The starting design is an antibody Fv, a heavy and a light variable domain, set against a largely helical face of a CRM domain-containing protein from Lactobacillaceae.

Target sequence: MEILSGKQKRYLRSQGNQLPAIFSVGKNGLTKIWLGQVLDALRVHELIKISLQQSAVVDIDAAIKFIQKNSQIMIAQKIGHTLLLYLPSSNPDYQKISVEVNELAH

Starting design: VH: QVQLVETGGGLVQPGGSLRLSCEASEISLELALMTWVRQAPGKGLEWVSLIRASGRTYLSDSLKGRFTVSRDNSKNTMNLEMNSLRAGDTAVYYCARLNPVGLDYKEVWGQGTTVTVSS VL: AIQLTQSPSSLSASVGDRVTITCQATHDIRKRLNWYQQKPGKAPKLLIYDASNLATGVPSRFSGSGFGTTFTFTISSLQPEDIATYFCHQDPPSSWIFGPGTKVEIK

This is the structural model for those sequences.
């Protein structure tokens, strides 16, 4: 698990505040299929927002634990029922946010 | 409404100096990717400078040593210091705030400020 | 350093025509090529990013393709409001590079 600095988190939050949530967790809960879709989206966008619906069988903290246990996705922000998720893409064609994040480490 | 406004353009003699300012309203420039682009009359677009989220700056090779770009978070501005101006620097200068990634890829551009270098 | 060229430098076409502009890079830039539209007296507007992706709010008559060194920008059915100069563009982390532009007019 990578550790984000305070400045890196501030950058990601500034980029994420306009983002709509593009995935939700409903009554079916957290699944490998759902996580695969989240990982596919992160491979292209590097930064996405997800939400938990009221019908979700798990709370936000359980969702965080599931994501962290089953992937290298970083949690840049938690607000209510939403998570801002960050994962640097392994594909250089999509490495735009991660270029800025890595530069902020210095 | 989110807006960028360039100021500081004008008429200047060769060898003179100007300071352009790009001020943002209703959006923060802190940690933003920002660029300056210029366009001489009747010509294409020419990149001038870039400032990254870290504050690191880049300038076009032909302008290094004459131009400096900076960001002032307290005034929510990006600035371009132009020295040793030449006739070839005559252009409209645009600033832009970039959004490098996301589901809603959108940029904000100013309307430009005109710099004229003439004797 | 990477240089971008465009062809043609200018063109005239009728409303409804298909318009095609080509951009060439001196080095392999994979898909990192963008297309901008600039109308007279206005700031540039991003139309296409990463070779083929439409920017938000851009009409579907605009499209792009290409990979490596050769890129194509297409207007499937030219409209009067498409009179503009079109620039290809590359955005590496430490610099920006514009092509020379292609002026599009209605005949």
């Amino acid at each position: 698990m990578e550790i984000l600095s305070g400045k890196q988190k501030r950058y990601l939050r500034s980029q994420g505040n306009q983002l709509p949530a593009i995935f939700s967790v409903g009554k079916n809960g957290l699944t490998k299929i759902w996580l695969g879709q989240v990982l596919d989206a992160l491979r292209v966008h590097e930064l996405i927002k997800i939400s938990l619906q009221q019908s979700a069988v798990v709370d936000i903290d359980a969702a965080i634990k599931f994501i962290q246990k089953n992937s290298q996705i970083m949690i840049a922000q938690k607000i209510g029922h939403t998570l801002l998720l960050y994962l640097p893409s392994s594909n250089p064609d999509y490495q735009k946010i991660s270029v800025e994040v890595n530069e902020l480490a210095h | 409404q989110v807006q960028l406004v360039e100021t500081g353009g004008g008429l200047v003699q060769p060898g003179g100096s100007l300071r352009l300012s790009c001020e943002a309203s209703e959006i923060s420039l802190e940690l933003a990717l920002m660029t300056w682009v210029r366009q001489a009359p009747g010509k294409g677009l020419e990149w001038v400078s870039l400032i990254r989220a870290s504050g690191r700056t880049y300038l076009s090779d032909s302008l290094k040593g004459r131009f400096t770009v900076s960001r002032d978070n307290s005034k929510n501005t990006m600035n371009l210091e132009m020295n040793s101006l030449r006739a070839g620097d005559t252009a409209v200068y645009y600033c832009a705030r970039l959004n490098p990634v996301g589901l809603d890829y959108k940029e904000v551009w100013g309307q430009g400020t005109t710099v004229t270098v003439s004797s | 350093a990477i240089q971008l060229t465009q062809s043609p430098s200018s063109l005239s076409a009728s409303v409804g025509d298909r318009v095609t502009i080509t951009c060439q890079a001196t080095h392999d830039i994979r898909k990192r090529l963008n297309w901008y539209q600039q109308k007279p007296g206005k700031a540039p507007k991003l139309l296409i990013y990463d070779a083929s992706n439409l920017a938000t709010g851009v009409p579907s008559r605009f499209s792009g393709s290409g990979f490596g060194t050769t890129f194509t920008f297409t207007i499937s059915s030219l409209q009067p409001e498409d009179i503009a100069t079109y620039f290809c563009h590359q955005d590496p982390p430490s610099s920006w590079i514009f092509g020379p532009g292609t002026k599009v007019e209605i005949k």

Numbering runs sequentially along each chain. H: and L: mark the binder's heavy and light chains, and residues without a prefix belong to the target. All structures and binding effects here are computed, and none has been tested by experiment.

CDR-H1 rests against the target helix bearing Lys7, Arg10 and Tyr11, while CDR-H2 faces the acidic Glu100 and Glu103. CDR-H3 reaches Ile22, His45, Lys96 and Ile97, and the light chain meets Asp93, Tyr94, Lys96 and Val99. This design is the current lead, on which each trial builds until a variant outranks it.

What happens with H:Leu33Phe in CDR-H1 and L:Asp50Asn in CDR-L2? Predicted affinity is lower. H:Phe33 packs on Glu100 as the leucine did, but H:Arg52 and H:Ala53 stop packing there. L:Asn50 trades a salt bridge with Lys96 for hydrogen bonds to that lysine and the Asp93 backbone. Either crowding by the ring or the missing charge could be responsible.

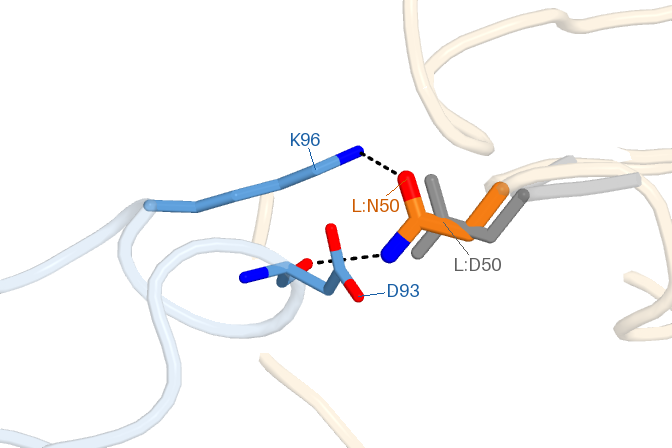
L:Asp50Asn beside Asp93 and Lys96, with the old side chain gray, the new one orange and target residues blue. These views use one predicted model apiece and draw its polar contacts as dashes; the description keeps to bonds found in a majority of the models.

How about H:Arg56Lys in CDR-H2 with L:Lys31Trp in CDR-L1? The variant ranks far lower. H:Arg56 formed a salt bridge with Glu103, and L:Lys31 lay against Asp93 and Tyr94. Lysine has less reach than arginine, and tryptophan is bulky and uncharged, but the model finds no reliable placement in which to check either explanation.

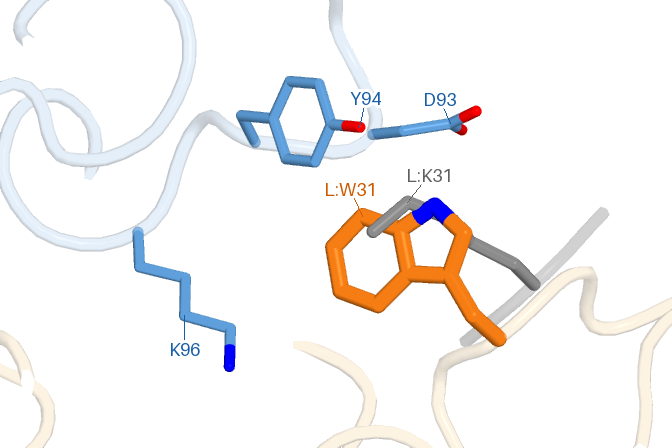
L:Lys31Trp with Asp93, Tyr94 and Lys96.

What follows from H:Arg52Ser in CDR-H2 and H:Tyr105Gln in CDR-H3? The pair is predicted to bind much worse, and its position on the target becomes uncertain. H:Arg52 bridged to Glu100 and Glu103, which a short, neutral serine cannot do. H:Tyr105 only grazed Lys96, making the arginine's loss the likelier cause.

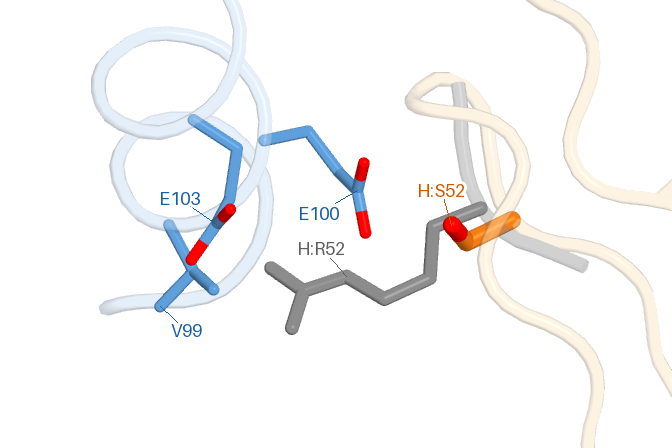
H:Arg52Ser with Val99, Glu100 and Glu103.

Where do H:Leu31Asp in CDR-H1 and L:Arg32Lys in CDR-L1 leave the design? It ranks far lower, with no trustworthy binding geometry. H:Leu31 packed against Lys7, Arg10 and Tyr11, whose carbon-rich surfaces may suit aspartate poorly despite the nearby positive charges. L:Arg32 lay against Lys96, and lysine retains that like-charge pairing.

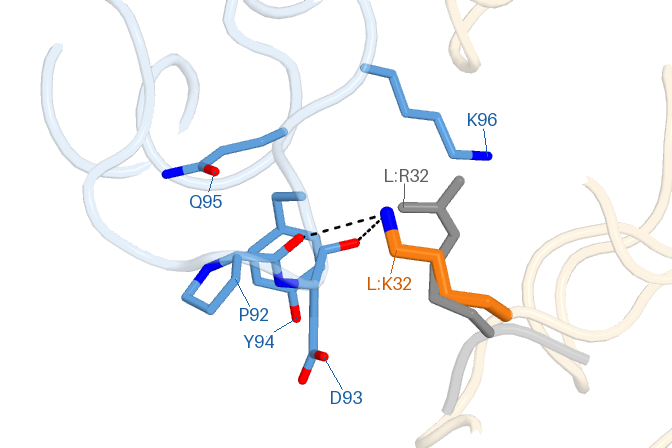
L:Arg32Lys with the target stretch from Pro92 to Lys96.

How does CDR-H2 take H:Arg52Asn and H:Ser54His? Predicted affinity is much lower, and the docking is again unreliable. Asparagine cannot replace the arginine's salt bridges, while histidine puts a ring where a small serine hydrogen-bonded to Glu103. Both variants lacking H:Arg52 fare badly, although neither isolates it.

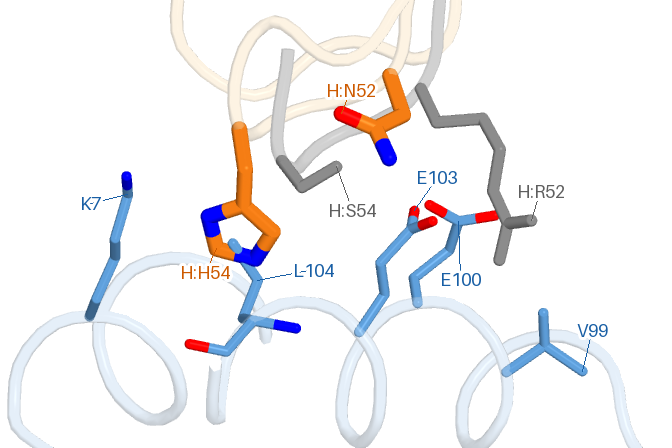
H:Ser54His and H:Arg52Asn, laid onto the earlier design's pose, near Glu100, Glu103 and Leu104.

What about H:Ser54Arg with L:Arg30Lys in CDR-L1? This variant also ranks far lower and has no dependable pose. H:Ser54 touched Glu103, and L:Arg30 formed a salt bridge with Asp93. Both replacements look electrostatically reasonable, but another arginine may crowd CDR-H2, and lysine may not reproduce the original bridge.

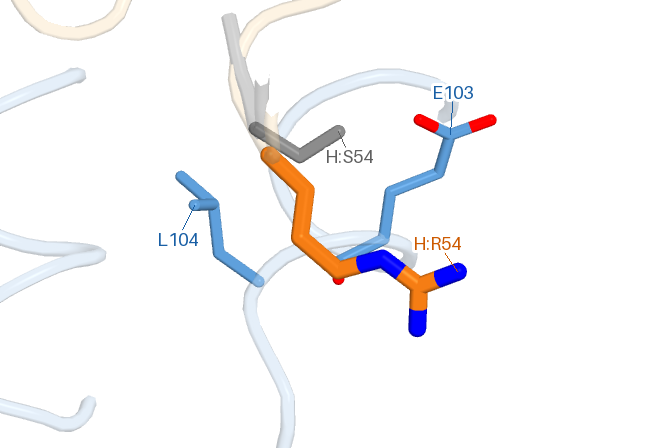
H:Ser54Arg with Glu103 and Leu104.

What do H:Leu31Phe and, in CDR-H3, H:Val101Gln do? Predicted affinity is higher, and the variant becomes the current lead. H:Phe31 keeps the packing on Lys7, Arg10 and Tyr11 and extends it to Leu104, as a broader hydrophobic side chain can. H:Gln101 preserves valine's contact with Ile97 and adds a hydrogen bond to the His45 backbone. Either or both may help.

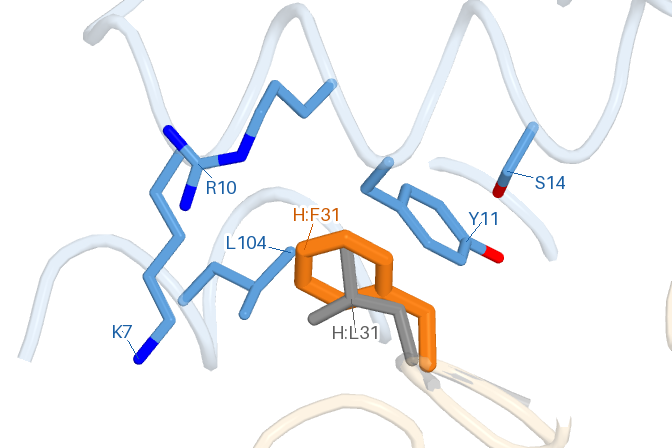
H:Leu31Phe among Lys7, Arg10, Tyr11, Ser14 and Leu104.

How do H:Pro100Leu in CDR-H3 and L:Pro93Met in CDR-L3 compare? The ranking is about the same, so neither is kept. Both prolines made only glancing contact. H:Leu100 now packs on Lys96 and Ile97, and L:Met93 on Glu100. The flexibility that comes with removing prolines might offset the added packing.

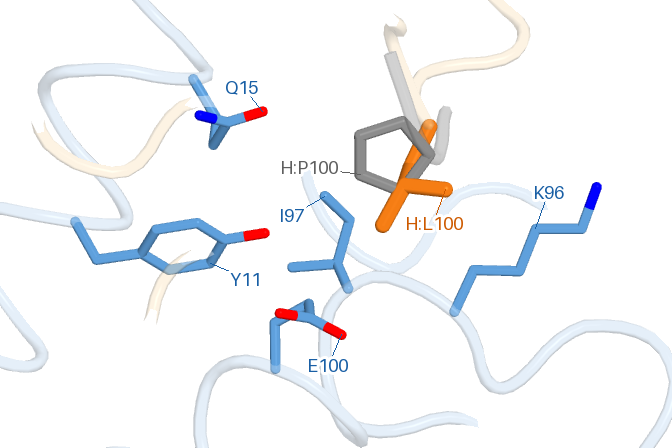
H:Pro100Leu with Tyr11, Gln15, Lys96, Ile97 and Glu100.

And if CDR-H3 receives H:Pro100Asp and H:Gln101Thr? The design is predicted to bind worse. H:Asp100 gains a hydrogen bond to Tyr11 but brings negative charge close to Glu100. The shorter H:Thr101 packs on Gln15, giving up Ile97 and the bond to the His45 backbone. Repulsion and lost reach are both plausible costs.

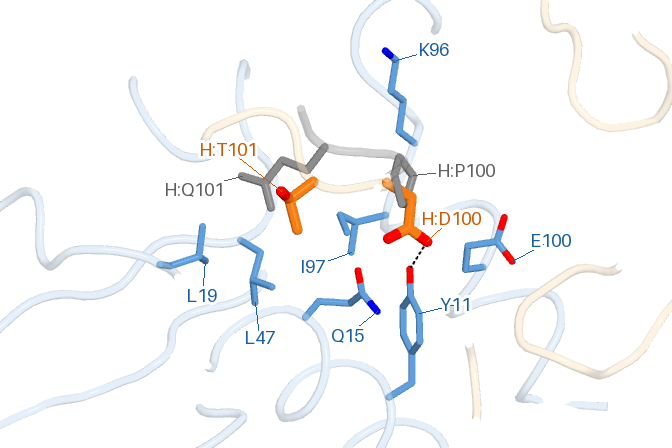
H:Gln101Thr and H:Pro100Asp, with target residues including Tyr11, Gln15, Ile97 and Glu100.

What comes of H:Ala32Phe in CDR-H1 and H:Asp104Ile in CDR-H3? The variant ranks higher and takes over as the current lead. Alanine had no lasting target contact, whereas H:Phe32 packs on Ser14 and Gln15. H:Ile104 settles against Pro20, which aspartate only brushed, and the backbone of H:Phe31 gains a hydrogen bond to Gln15. Together, the hydrophobic side chains seem to cover underused surface.

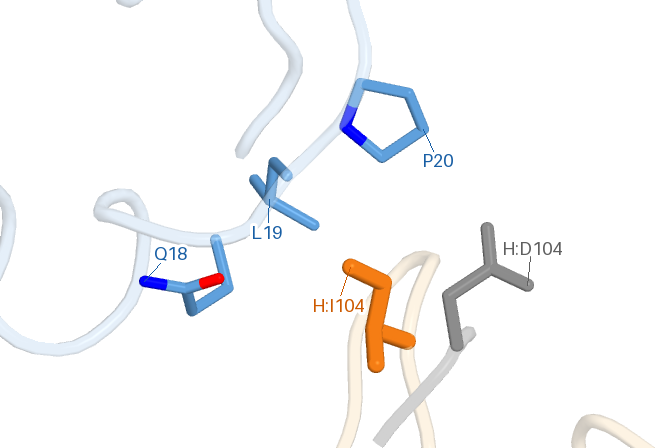
H:Asp104Ile beside Gln18, Leu19 and Pro20.

What is the effect of H:Arg56Tyr with L:Arg32Ser? Predicted affinity is lower. H:Tyr56 packs on Glu103 but cannot form the salt bridge. L:Ser32 removes the like charge beside Lys96 along with the packing there, and L:Lys31 loses a hydrogen bond to Tyr94. Any relief from repulsion appears too small to cover these losses.

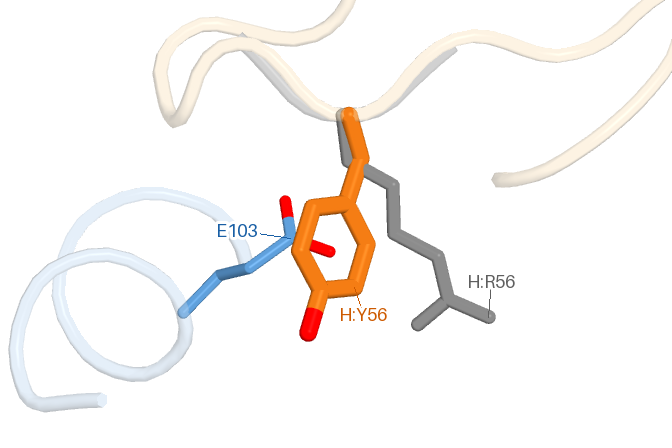
H:Arg56Tyr beside Glu103.

How do H:Leu33His and H:Ser54Leu fare? They rank far lower, and the model cannot place the binder confidently. Histidine replaces a nonpolar contact with Glu100, and leucine removes the hydroxyl that bonded to Glu103. Every larger residue tried at H:54 accompanies a steep fall, suggesting limited room, though a second edit is always present.

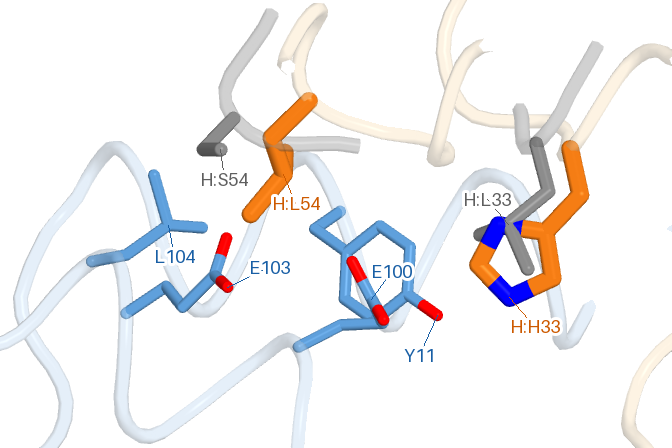
H:Ser54Leu and H:Leu33His with Tyr11, Glu100, Glu103 and Leu104.

What about H:Glu30Met in CDR-H1 with H:Ala53Thr in CDR-H2? The variant is predicted to bind much worse. H:Glu30 merely skimmed Ser14, and methionine makes no persistent contact. H:Thr53 retains alanine's packing on Tyr11 and Glu100 and its backbone bond to Glu100, even adding a side-chain hydrogen bond. The contacts do not explain the drop.

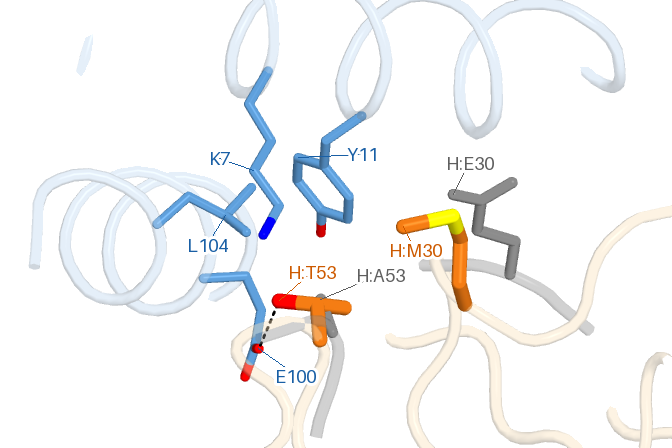
H:Ala53Thr and H:Glu30Met with Lys7, Tyr11, Glu100 and Leu104.

What happens when H:Pro100Leu is paired with H:Tyr105Asn? Predicted affinity is higher, making this the current lead. H:Leu100 packs on Lys96 and Glu100, where proline only grazed Gln15 and Lys96. Neither residue at H:105 holds a target contact. Nearby, H:Gln101 gains packing on Leu19 and a bond to the Leu47 backbone, while H:Ser54 loses its bond to Glu103. The leucine's earlier pairing brought no gain, so the benefit may depend on its surroundings or on the asparagine.

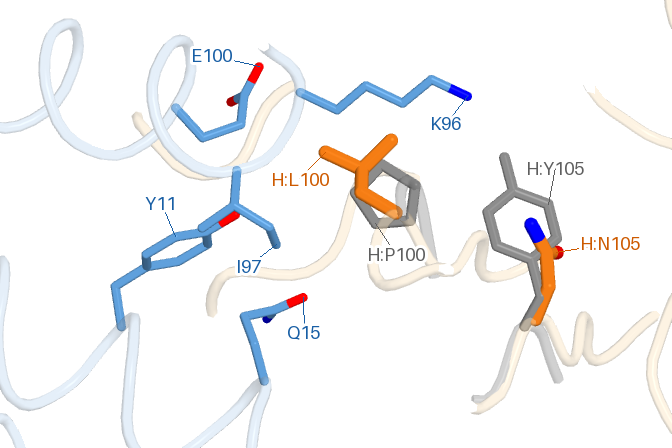
H:Pro100Leu and H:Tyr105Asn with Tyr11, Gln15, Lys96, Ile97 and Glu100.

What do H:Lys106Arg in CDR-H3 and L:Ser95Arg in CDR-L3 change? The ranking is essentially unchanged, and the current lead stays. Neither position engages the target steadily before or after, which probably explains the indifference.

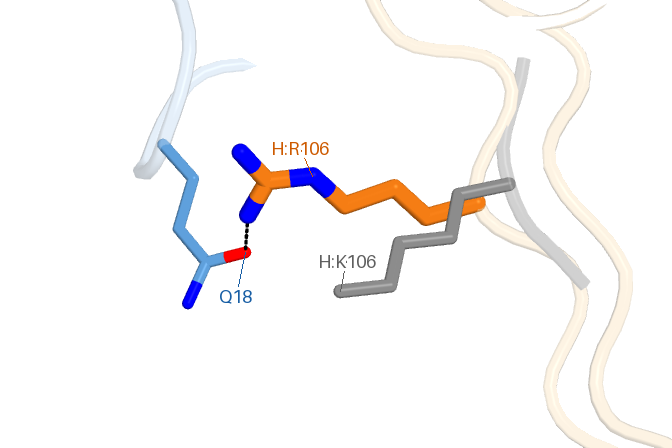
H:Lys106Arg with Gln18.

The best design overall carries H:Leu31Phe, H:Ala32Phe, H:Pro100Leu, H:Val101Gln, H:Asp104Ile and H:Tyr105Asn. It is predicted to bind far better than the start, with a confidently modeled interface.

Final design: VH: QVQLVETGGGLVQPGGSLRLSCEASEISLEFFLMTWVRQAPGKGLEWVSLIRASGRTYLSDSLKGRFTVSRDNSKNTMNLEMNSLRAGDTAVYYCARLNLQGLINKEVWGQGTTVTVSS VL: AIQLTQSPSSLSASVGDRVTITCQATHDIRKRLNWYQQKPGKAPKLLIYDASNLATGVPSRFSGSGFGTTFTFTISSLQPEDIATYFCHQDPPSSWIFGPGTKVEIK

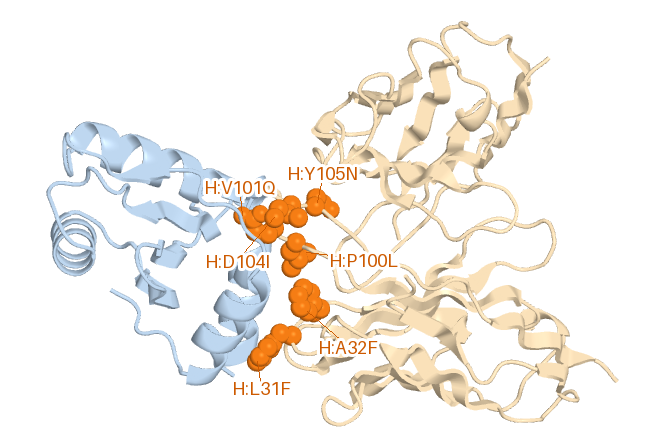
The final complex, with the target pale blue, the binder pale orange and side chains that differ from the start as orange spheres.

What, then, does this target want? Bearing in mind that every edit was tried in a pair, the predictions favor broad hydrophobic packing: aromatics at H:31 and H:32 against the helix from Lys7 to Gln15, leucine at H:100 against Lys96 and Glu100, and isoleucine at H:104 against Gln18, Leu19 and Pro20. H:Leu103 stays on Ile22 and His45, while a long polar side chain at H:101 reaches the target's backbone.

They also favor keeping the charge pairs: H:Arg52 with Glu100 and Glu103, H:Arg56 with Glu103, L:Arg30 with Asp93, L:Asp50 with Lys96, and H:Glu30, which in the final model bridges to Arg10. The edits to avoid are those that disturb these pairs, even by swapping arginine for lysine, enlarge H:Ala53 or H:Ser54, put a ring at H:33, or place an aspartate at H:31 or H:100.